Biochemist: The target is an acetyltransferase of the GNAT family from Vibrionaceae, and the sequence may be only one domain of it. Enzymes of this family typically move an acetyl group from acetyl-CoA onto a substrate. The binder is a 73-residue miniprotein.
Target sequence: MSIELRPLSPEESGMTFPVFKTYMKPVIEAAFGWDEAFQYHGFTANLQPEWFSWVVSCGHQAGLVCYRQKAESLHIHLLVTFSSQQRQGVASRVITLLKGQACRQNLSLTLSCIKNNHPALHLYRKLGFEVQEEDEHFYNLICYDPCPIHIQ
Starting binder sequence: MFALSEETRLWLKLFPVLNGGTYAELRRIKDPEERRRALREKVRERYGEVSEETEAFFEKQFELYLKYLEEQQ

Here is the predicted structure of the unmutated complex.
Amino acid sequence: MSIELRPLSPEESGMTFPVFKTYMKPVIEAAFGWDEAFQYHGFTANLQPEWFSWVVSCGHQAGLVCYRQKAESLHIHLLVTFSSQQRQGVASRVITLLKGQACRQNLSLTLSCIKNNHPALHLYRKLGFEVQEEDEHFYNLICYDPCPIHIQ
Amino acid sequence: MFALSEETRLWLKLFPVLNGGTYAELRRIKDPEERRRALREKVRERYGEVSEETEAFFEKQFELYLKYLEEQQ
């Protein structure tokens, strides 16, 4: 099964916030509260359209990823897998693909994860992420060496 | 499966600071420097001491949010 990341076209830029809201509003509202104008502003002010790609699995859209290169890391700003594609290994395949990119660029791979998302934390630790920092609700995770052992 | 950024994490943490009438209180302060100081105090009440980088992020993002809301009028 193939996974590819397809950059959004400019015409698709308006589709990202609805996807974010669908998958993140329940978690965000429960932990912090939700106001539509506040959340829309934060989303558009902090996430550039050109950082988004569709996650495509076997020709079908399976999720949405937002990532960019920072000075010393490839940073994942958002990773969502669609409900019909969850438990199909899509998230693991996306992370593995981005580890490959980070490896080729001599970068670490970083993201944040909500503390009560135990399945995600288990997956990230299995994929070589470590806790770099934490606060009340989040772990900041880093994979210092994303390179596969088998590929030199 | 969900992953978030540091910026998104910090933006989410700002929202509880502005609850309970705090947003309205801060918006009524006309002087930007006085408003910035007042926001810093509210942040410290909610979270205690935070880094200077985090304070700068909250202050910048709050001012951008106020501007955004004015533009919606």
Where on the target does the binder sit?

Structural biologist: On a surface built from both helices and strands. The binder's N-terminal loop runs beside target strands, where A3, L4 and S5 make backbone-to-backbone hydrogen bonds with the target's L79, S112 and H77. Its first helix crosses a greasy patch around the target's I28, F32 and F38, with charged target residues nearby: R68 and K70 on one side, D135 on another. Its fourth helix leans on F38 and H41. Bear in mind that the structures are computed, and so is every effect we discuss, each resting on a structure prediction model's score for the interface; nothing here is measured.

Biochemist: Start with helix 1 and helix 4 together. True or false: F15->M/Q61->M would boost the binder's predicted affinity for the target.

Structural biologist: False; predicted affinity goes down, plainly, so the starting design stays the current lead. M15 keeps F15's packing on the target's G33, D35 and F38 and adds F32. M61 packs on N46, which Q61 only grazes. Elsewhere, though, the binder's A3 loses its backbone hydrogen bond with L79, which may be part of the cost.

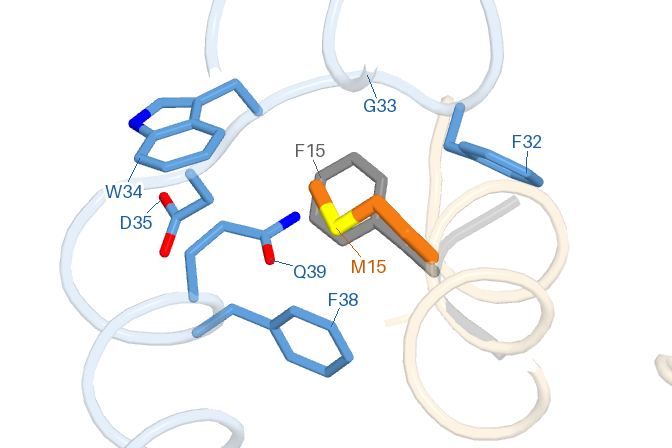
Close-up of F15->M with target residues including F32, G33, D35 and F38; the old side chain is gray, the new one orange and the target's residues blue. Each close-up shows one of several predicted models, with close polar atoms joined by dashes; only those that persist from model to model count as bonds in the text.

Biochemist: True or false: F2->D/E6->L/L12->Y would cost the binder some of its predicted binding to the target.

Structural biologist: True, predicted binding is lost, and the drop is large. The lead is unchanged. F2 packs on the target's Y23 and M24, while D2 has only a faint contact with K70. E6 hydrogen-bonds to N140; L6 touches nothing steadily. Y12 actually keeps L12's contacts with I28 and F32 and adds a hydrogen bond to Q39. A charged side chain is probably a poor substitute for F2's greasy packing, but the three mutations can't be separated.

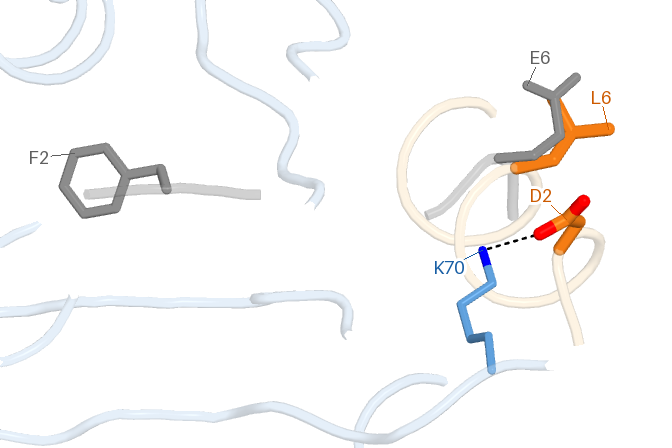
Close-up of F2->D and E6->L, with the old binder laid onto the new pose and the target's K70 drawn.

Biochemist: What is the expected affinity change for the L64->E variant?

Structural biologist: None to speak of, by the predictions, and the lead stays as it was. L64 sits on helix 4 and only brushes the target's H41. E64 does much the same, with a light touch on A45 as well. The position probably lies too far out for its chemistry to matter much.

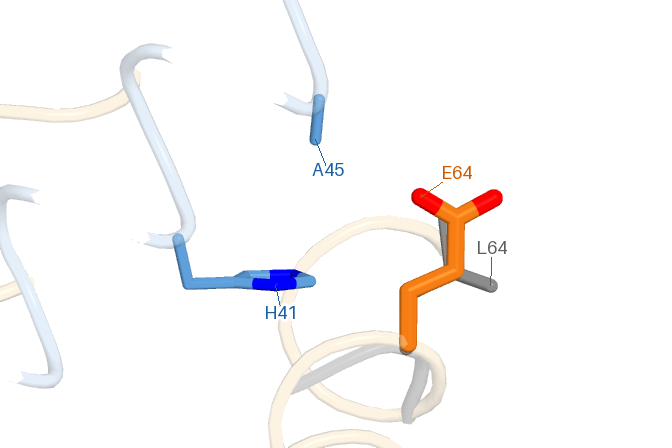
Close-up of L64->E with the target's H41 and A45.

Biochemist: Two more on helix 4. True or false: T54->D/Q61->F would boost the binder's predicted affinity.

Structural biologist: True, predicted affinity goes up, by a plain margin, and this variant becomes the current lead. Residue 54 has no steady target contact before or after. Q61 only grazes H41, A45 and N46, whereas F61 packs on F38, H41 and G42. The binder's W11 shifts too, giving up F38 for F43, N46 and a hydrogen bond to Q39. An aromatic ring likely suits this patch better than a polar amide, though the variant doesn't test F61 alone.

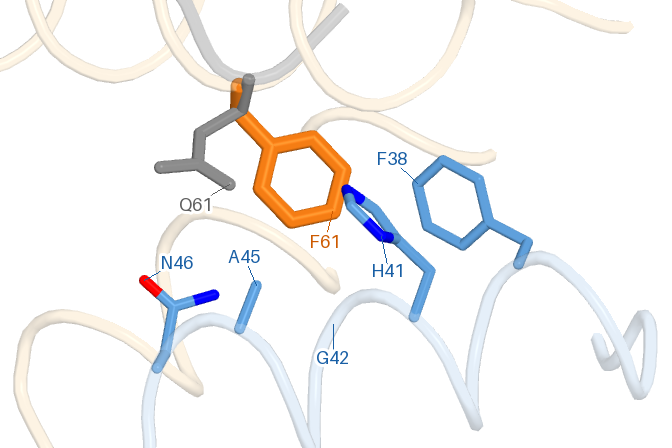
Close-up of Q61->F with target residues including F38, H41, G42 and N46.

Biochemist: So D54 and F61 are carried forward. True or false: adding M1->G/E6->D/Y68->F would cost the binder some of its predicted binding.

Structural biologist: False; it gains predicted binding, again plainly, and becomes the current lead. G1 gives up M1's packing on the target's A91 and A120. D6 trades E6's salt bridge with K70 for hydrogen bonds to S112 and N140, and its backbone still bonds to H75. F68 packs on A37, Y40 and H41, where Y68 reaches only H41. The wider packing of F68 may help, but no single mutation can claim the gain.

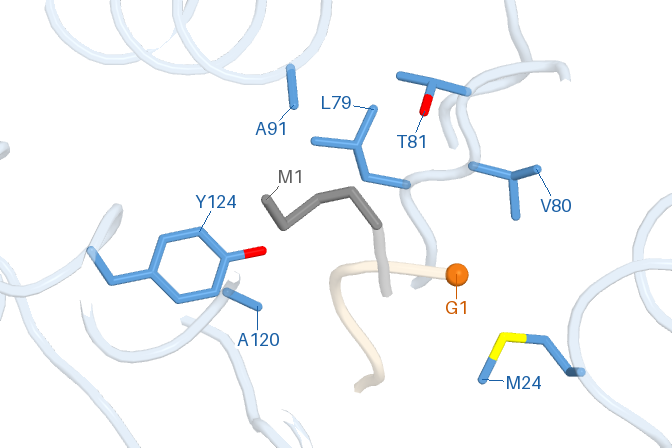
Close-up of M1->G with target residues including L79, V80, A91 and A120.

Biochemist: What is the expected affinity change for the W11->N variant?

Structural biologist: A decrease, and a large one in the predictions, so W11 stays in the lead. This tryptophan on helix 1 packs on the target's G42, F43, N46 and L47 and hydrogen-bonds to Q39. N11 packs only on F38. With nothing else changed, the loss belongs to this position: a small polar side chain presumably can't cover what the large ring does.

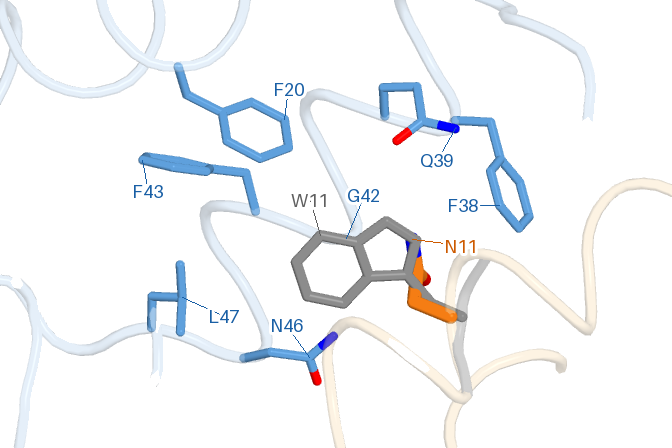
Close-up of W11->N with target residues including Q39, G42, F43, N46 and L47.

Biochemist: P16 is near the end of the same helix. True or false: P16->K would boost the binder's predicted affinity.

Structural biologist: False; predicted affinity stays level, and the lead keeps P16. The proline hardly meets the target's F32. K16's side chain picks up a hydrogen bond to the backbone of A31, while the binder's W11 and F15 gain packing on F38 and F32. The contacts alone don't explain why these additions bring no gain.

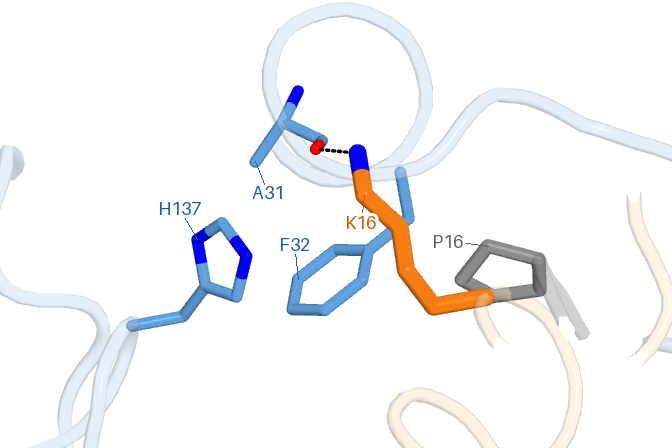
Close-up of P16->K with the target's A31, F32 and H137.

Biochemist: True or false: F15->Y/F61->L would cost the binder some of its predicted binding.

Structural biologist: True, predicted binding is lost, by a large margin, and the lead stands. Y15 packs on the same three target residues as F15: G33, D35 and F38. L61 is different, since it merely skims H41 and N46 where F61 packs on F38, H41 and G42. The contacts point to the missing ring at 61 as the likelier problem, but the pair doesn't prove it.

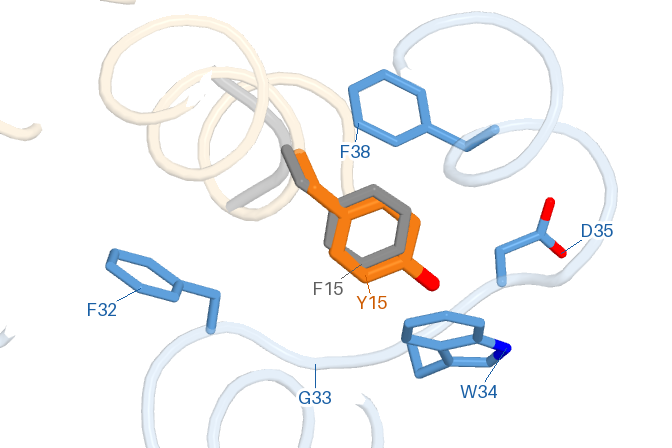
Close-up of F15->Y with target residues including G33, D35 and F38.

Biochemist: What is the expected affinity change for the L4->I/Y65->V variant?

Structural biologist: A decrease, and the predicted loss is large. Neither mutation is kept. I4 holds the backbone hydrogen bond with S112 but swaps packing on M24 and I114 for S112 and F138. V65 keeps F38 and loses H41, both the packing and the backbone hydrogen bond. The binder's W11 also lets go of Q39, F43 and N46. Valine may simply be too small to fill the tyrosine's place, though the L4 change could contribute.

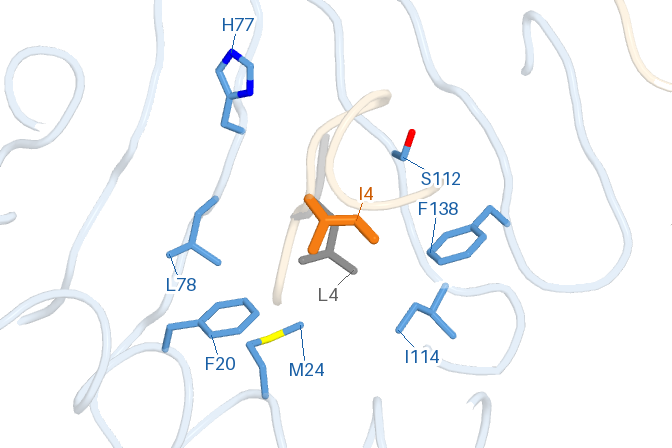
Close-up of L4->I with target residues including M24, S112, I114 and F138.

Biochemist: Same two positions, larger side chains. True or false: L4->F/Y65->W would boost the binder's predicted affinity.

Structural biologist: False; predicted affinity goes down, a plain loss, and L4 and Y65 remain in the lead. Yet F4 keeps M24 and I114 and adds F138 along with extra backbone hydrogen bonds, and W65 packs on A37, F38 and H41. Against that, W65 loses the backbone bond to H41, and the binder's K13, L18 and F68 each drop a contact. On balance, the contacts don't account for the result.

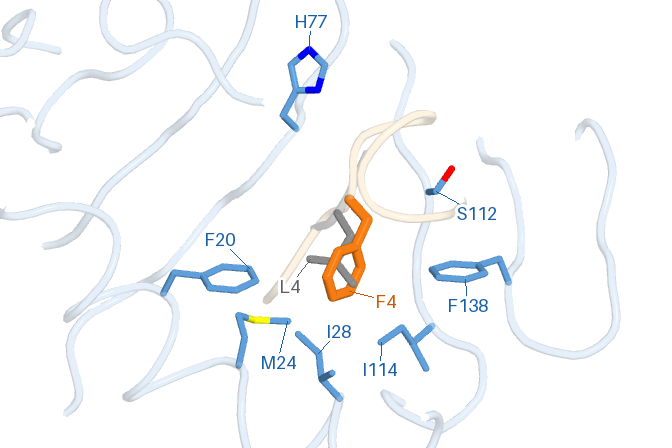
Close-up of L4->F with target residues including M24, I114 and F138.

Biochemist: True or false: K13->D/F61->H would cost the binder some of its predicted binding.

Structural biologist: True, predicted binding is lost, and heavily. The lead is unchanged. K13 packs on the target's D135 and forms a salt bridge with it; D13 puts a second negative charge close by instead. H61 barely reaches H41 and N46, so F61's packing goes too. Repulsion at D135 is a reasonable part of the explanation, but each mutation removes something and the variant can't divide the blame.

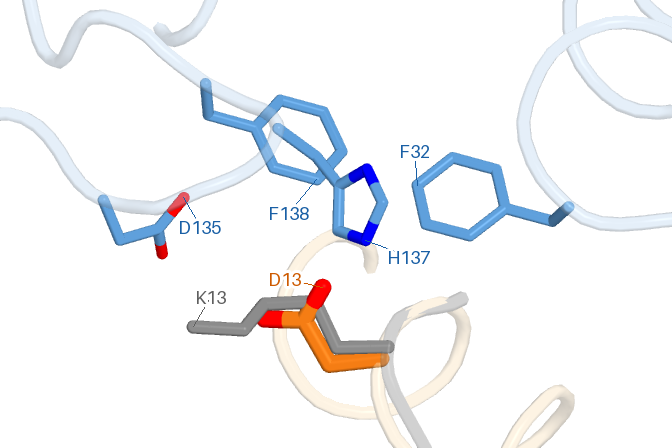
Close-up of K13->D with target residues including F32, D135 and F138.

Biochemist: What is the expected affinity change for the E7->T/L14->K variant?

Structural biologist: A decrease, large in the predictions, and the lead stays put. E7 makes salt bridges with the target's R68 and K70 and packs on N46, while L14 packs on F38. In the variant the model can't place the binder with any confidence, so there are no new contacts to read. Threonine can't supply E7's negative charge, and lysine puts a charge where L14 is greasy. Either could plausibly hurt.

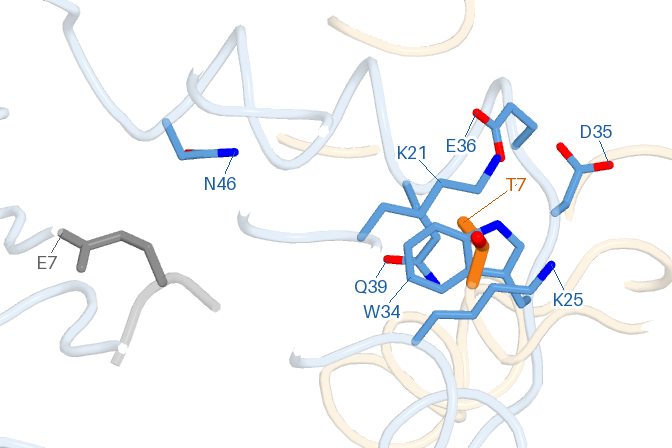
Close-up of E7->T, with the variant laid onto the earlier design's pose and target residues including W34, D35, Q39 and N46.

Biochemist: Back to the loop, one change alone. True or false: S5->G would boost the binder's predicted affinity.

Structural biologist: True, predicted affinity goes up, by a plain step, and this is now the current lead. S5 packs on H75 and H77 and hydrogen-bonds to H77 through its side chain as well as its backbone. G5 keeps only the backbone bond. Meanwhile, the binder's L4 gains packing on F138, E7 a hydrogen bond to H77, and R9 packing on N140. Perhaps removing the side chain lets the neighbors settle better.

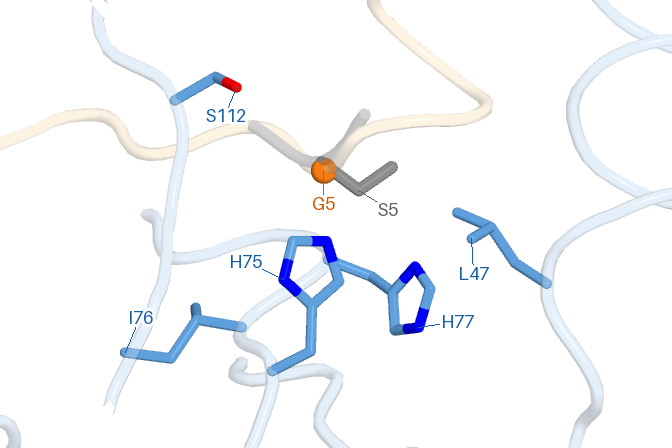
Close-up of S5->G with target residues including H75, I76, H77 and S112.

Biochemist: With G5 in place, true or false: F2->Y/R46->K would cost the binder some of its predicted binding.

Structural biologist: False; predicted binding is retained, about level with the lead, which doesn't change. Y2 packs on the target's M24, V27, I114 and N117, against M24 alone for F2, and its backbone bonds to Y124. K46, over on helix 3, loses the salt bridge that R46 makes with E136. The gain at one end may offset the loss at the other.

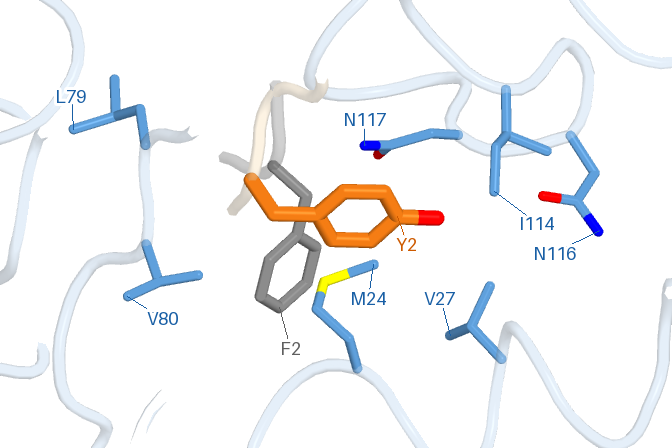
Close-up of F2->Y with target residues including M24, V27, I114 and N117.

Biochemist: What is the expected affinity change for the L12->G/K13->R variant?

Structural biologist: A decrease, with a large predicted loss, so L12 and K13 stay. R13 holds on to both the salt bridge and the packing with D135, and adds packing on F32 and F138. G12, however, keeps only a trace of L12's packing on I28 and F32. Losing that greasy side chain is the likelier cause, although the two mutations were not tried apart.

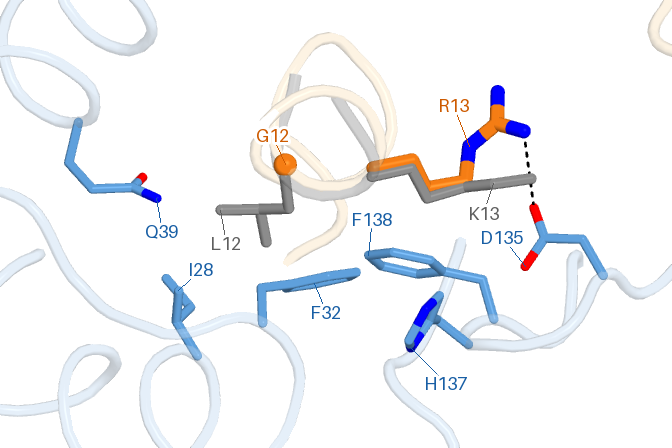
Close-up of K13->R and L12->G with target residues including I28, F32, D135 and F138.

Biochemist: True or false: A3->Y/F61->Y would boost the binder's predicted affinity.

Structural biologist: False; predicted affinity goes down, and by a lot. The lead keeps A3 and F61. Y61 retains all of F61's packing and adds hydrogen bonds to H41 and the backbone of G42. Y3 fares differently: the backbone bond with L79 and the packing on L111 give way to glancing contacts with several strand residues. The large side chain probably doesn't fit where alanine does, though the pairing leaves some doubt.

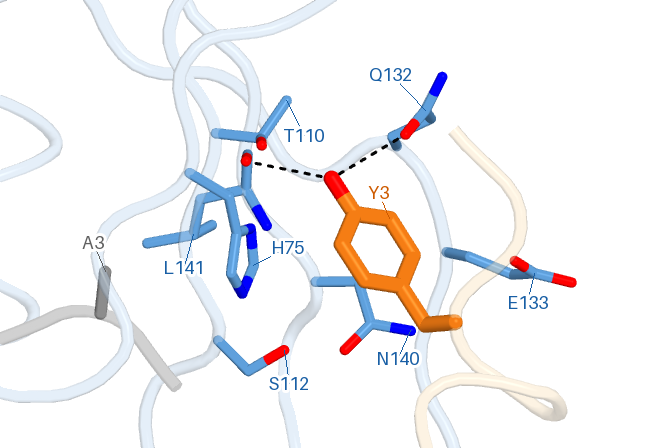
Close-up of A3->Y, with the old binder laid onto the new pose and target residues including H75, T110, S112 and L141.

Biochemist: P16->K again, now beside G5. True or false: it would cost the binder some of its predicted binding.

Structural biologist: False; predicted binding is retained, level with the lead, as it is without G5. K16 again bonds to the backbone of A31, and this time packs on F32 too. In exchange, the binder's R9 loses its salt bridge with D135 and L4 its packing on F138. Those losses may cancel what the lysine adds.

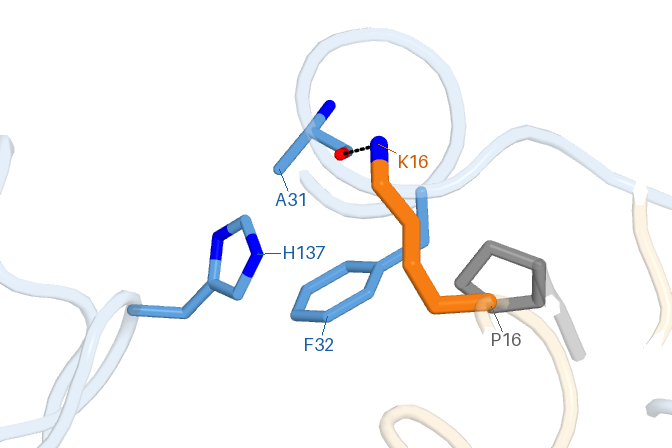
Close-up of P16->K, in the background carrying G5, with the target's A31, F32 and H137.

Biochemist: Which design comes out on top, then?

Structural biologist: The S5->G variant. It differs from the start by M1->G, S5->G, E6->D, T54->D, Q61->F and Y68->F, and its predicted improvement over the start is large.
Final binder sequence: GFALGDETRLWLKLFPVLNGGTYAELRRIKDPEERRRALREKVRERYGEVSEEDEAFFEKFFELYLKFLEEQQ

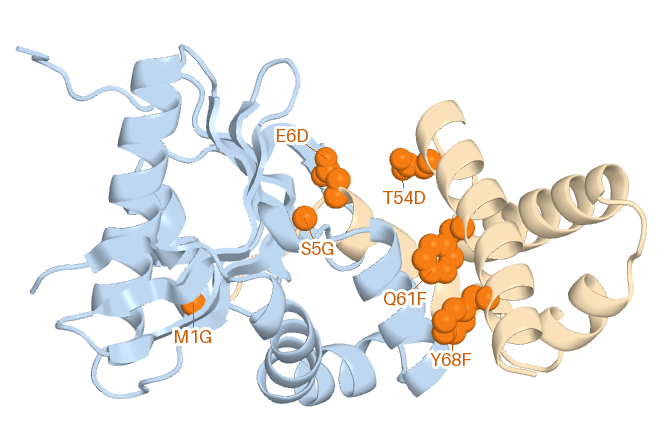
The whole final complex, with the target pale blue, the binder pale orange, and the side chains that differ from the start shown as orange spheres.

Biochemist: What does this target want from a binder?

Structural biologist: The predictions favor a large aromatic at 11, over the target's G42, F43, N46 and L47; that one is tested alone. They also favor glycine at 5, likewise tested alone, where the backbone bond to H77 is enough. The rest comes from combined mutations, so hold it more loosely. Position 61 favors phenylalanine against F38, H41 and G42: methionine, leucine and histidine all appear in losing pairs, and so does tyrosine, despite its good contacts. Position 12 wants a greasy side chain such as leucine for I28 and F32, and 3 wants something small beside the strands. Leucine at 4 and tyrosine at 65 outdo the pairs that replace them.

Biochemist: And the charges?

Structural biologist: Match them to the target. An acidic residue at 7 suits R68 and K70, and a basic one at 13 suits D135. The things to avoid are a negative charge at 13, a small polar residue at 11, a bulky one at 3, and probably a charge at 2, where phenylalanine or tyrosine packs on M24. Positions 16 and 64 look tolerant, so changes there are predicted to gain little.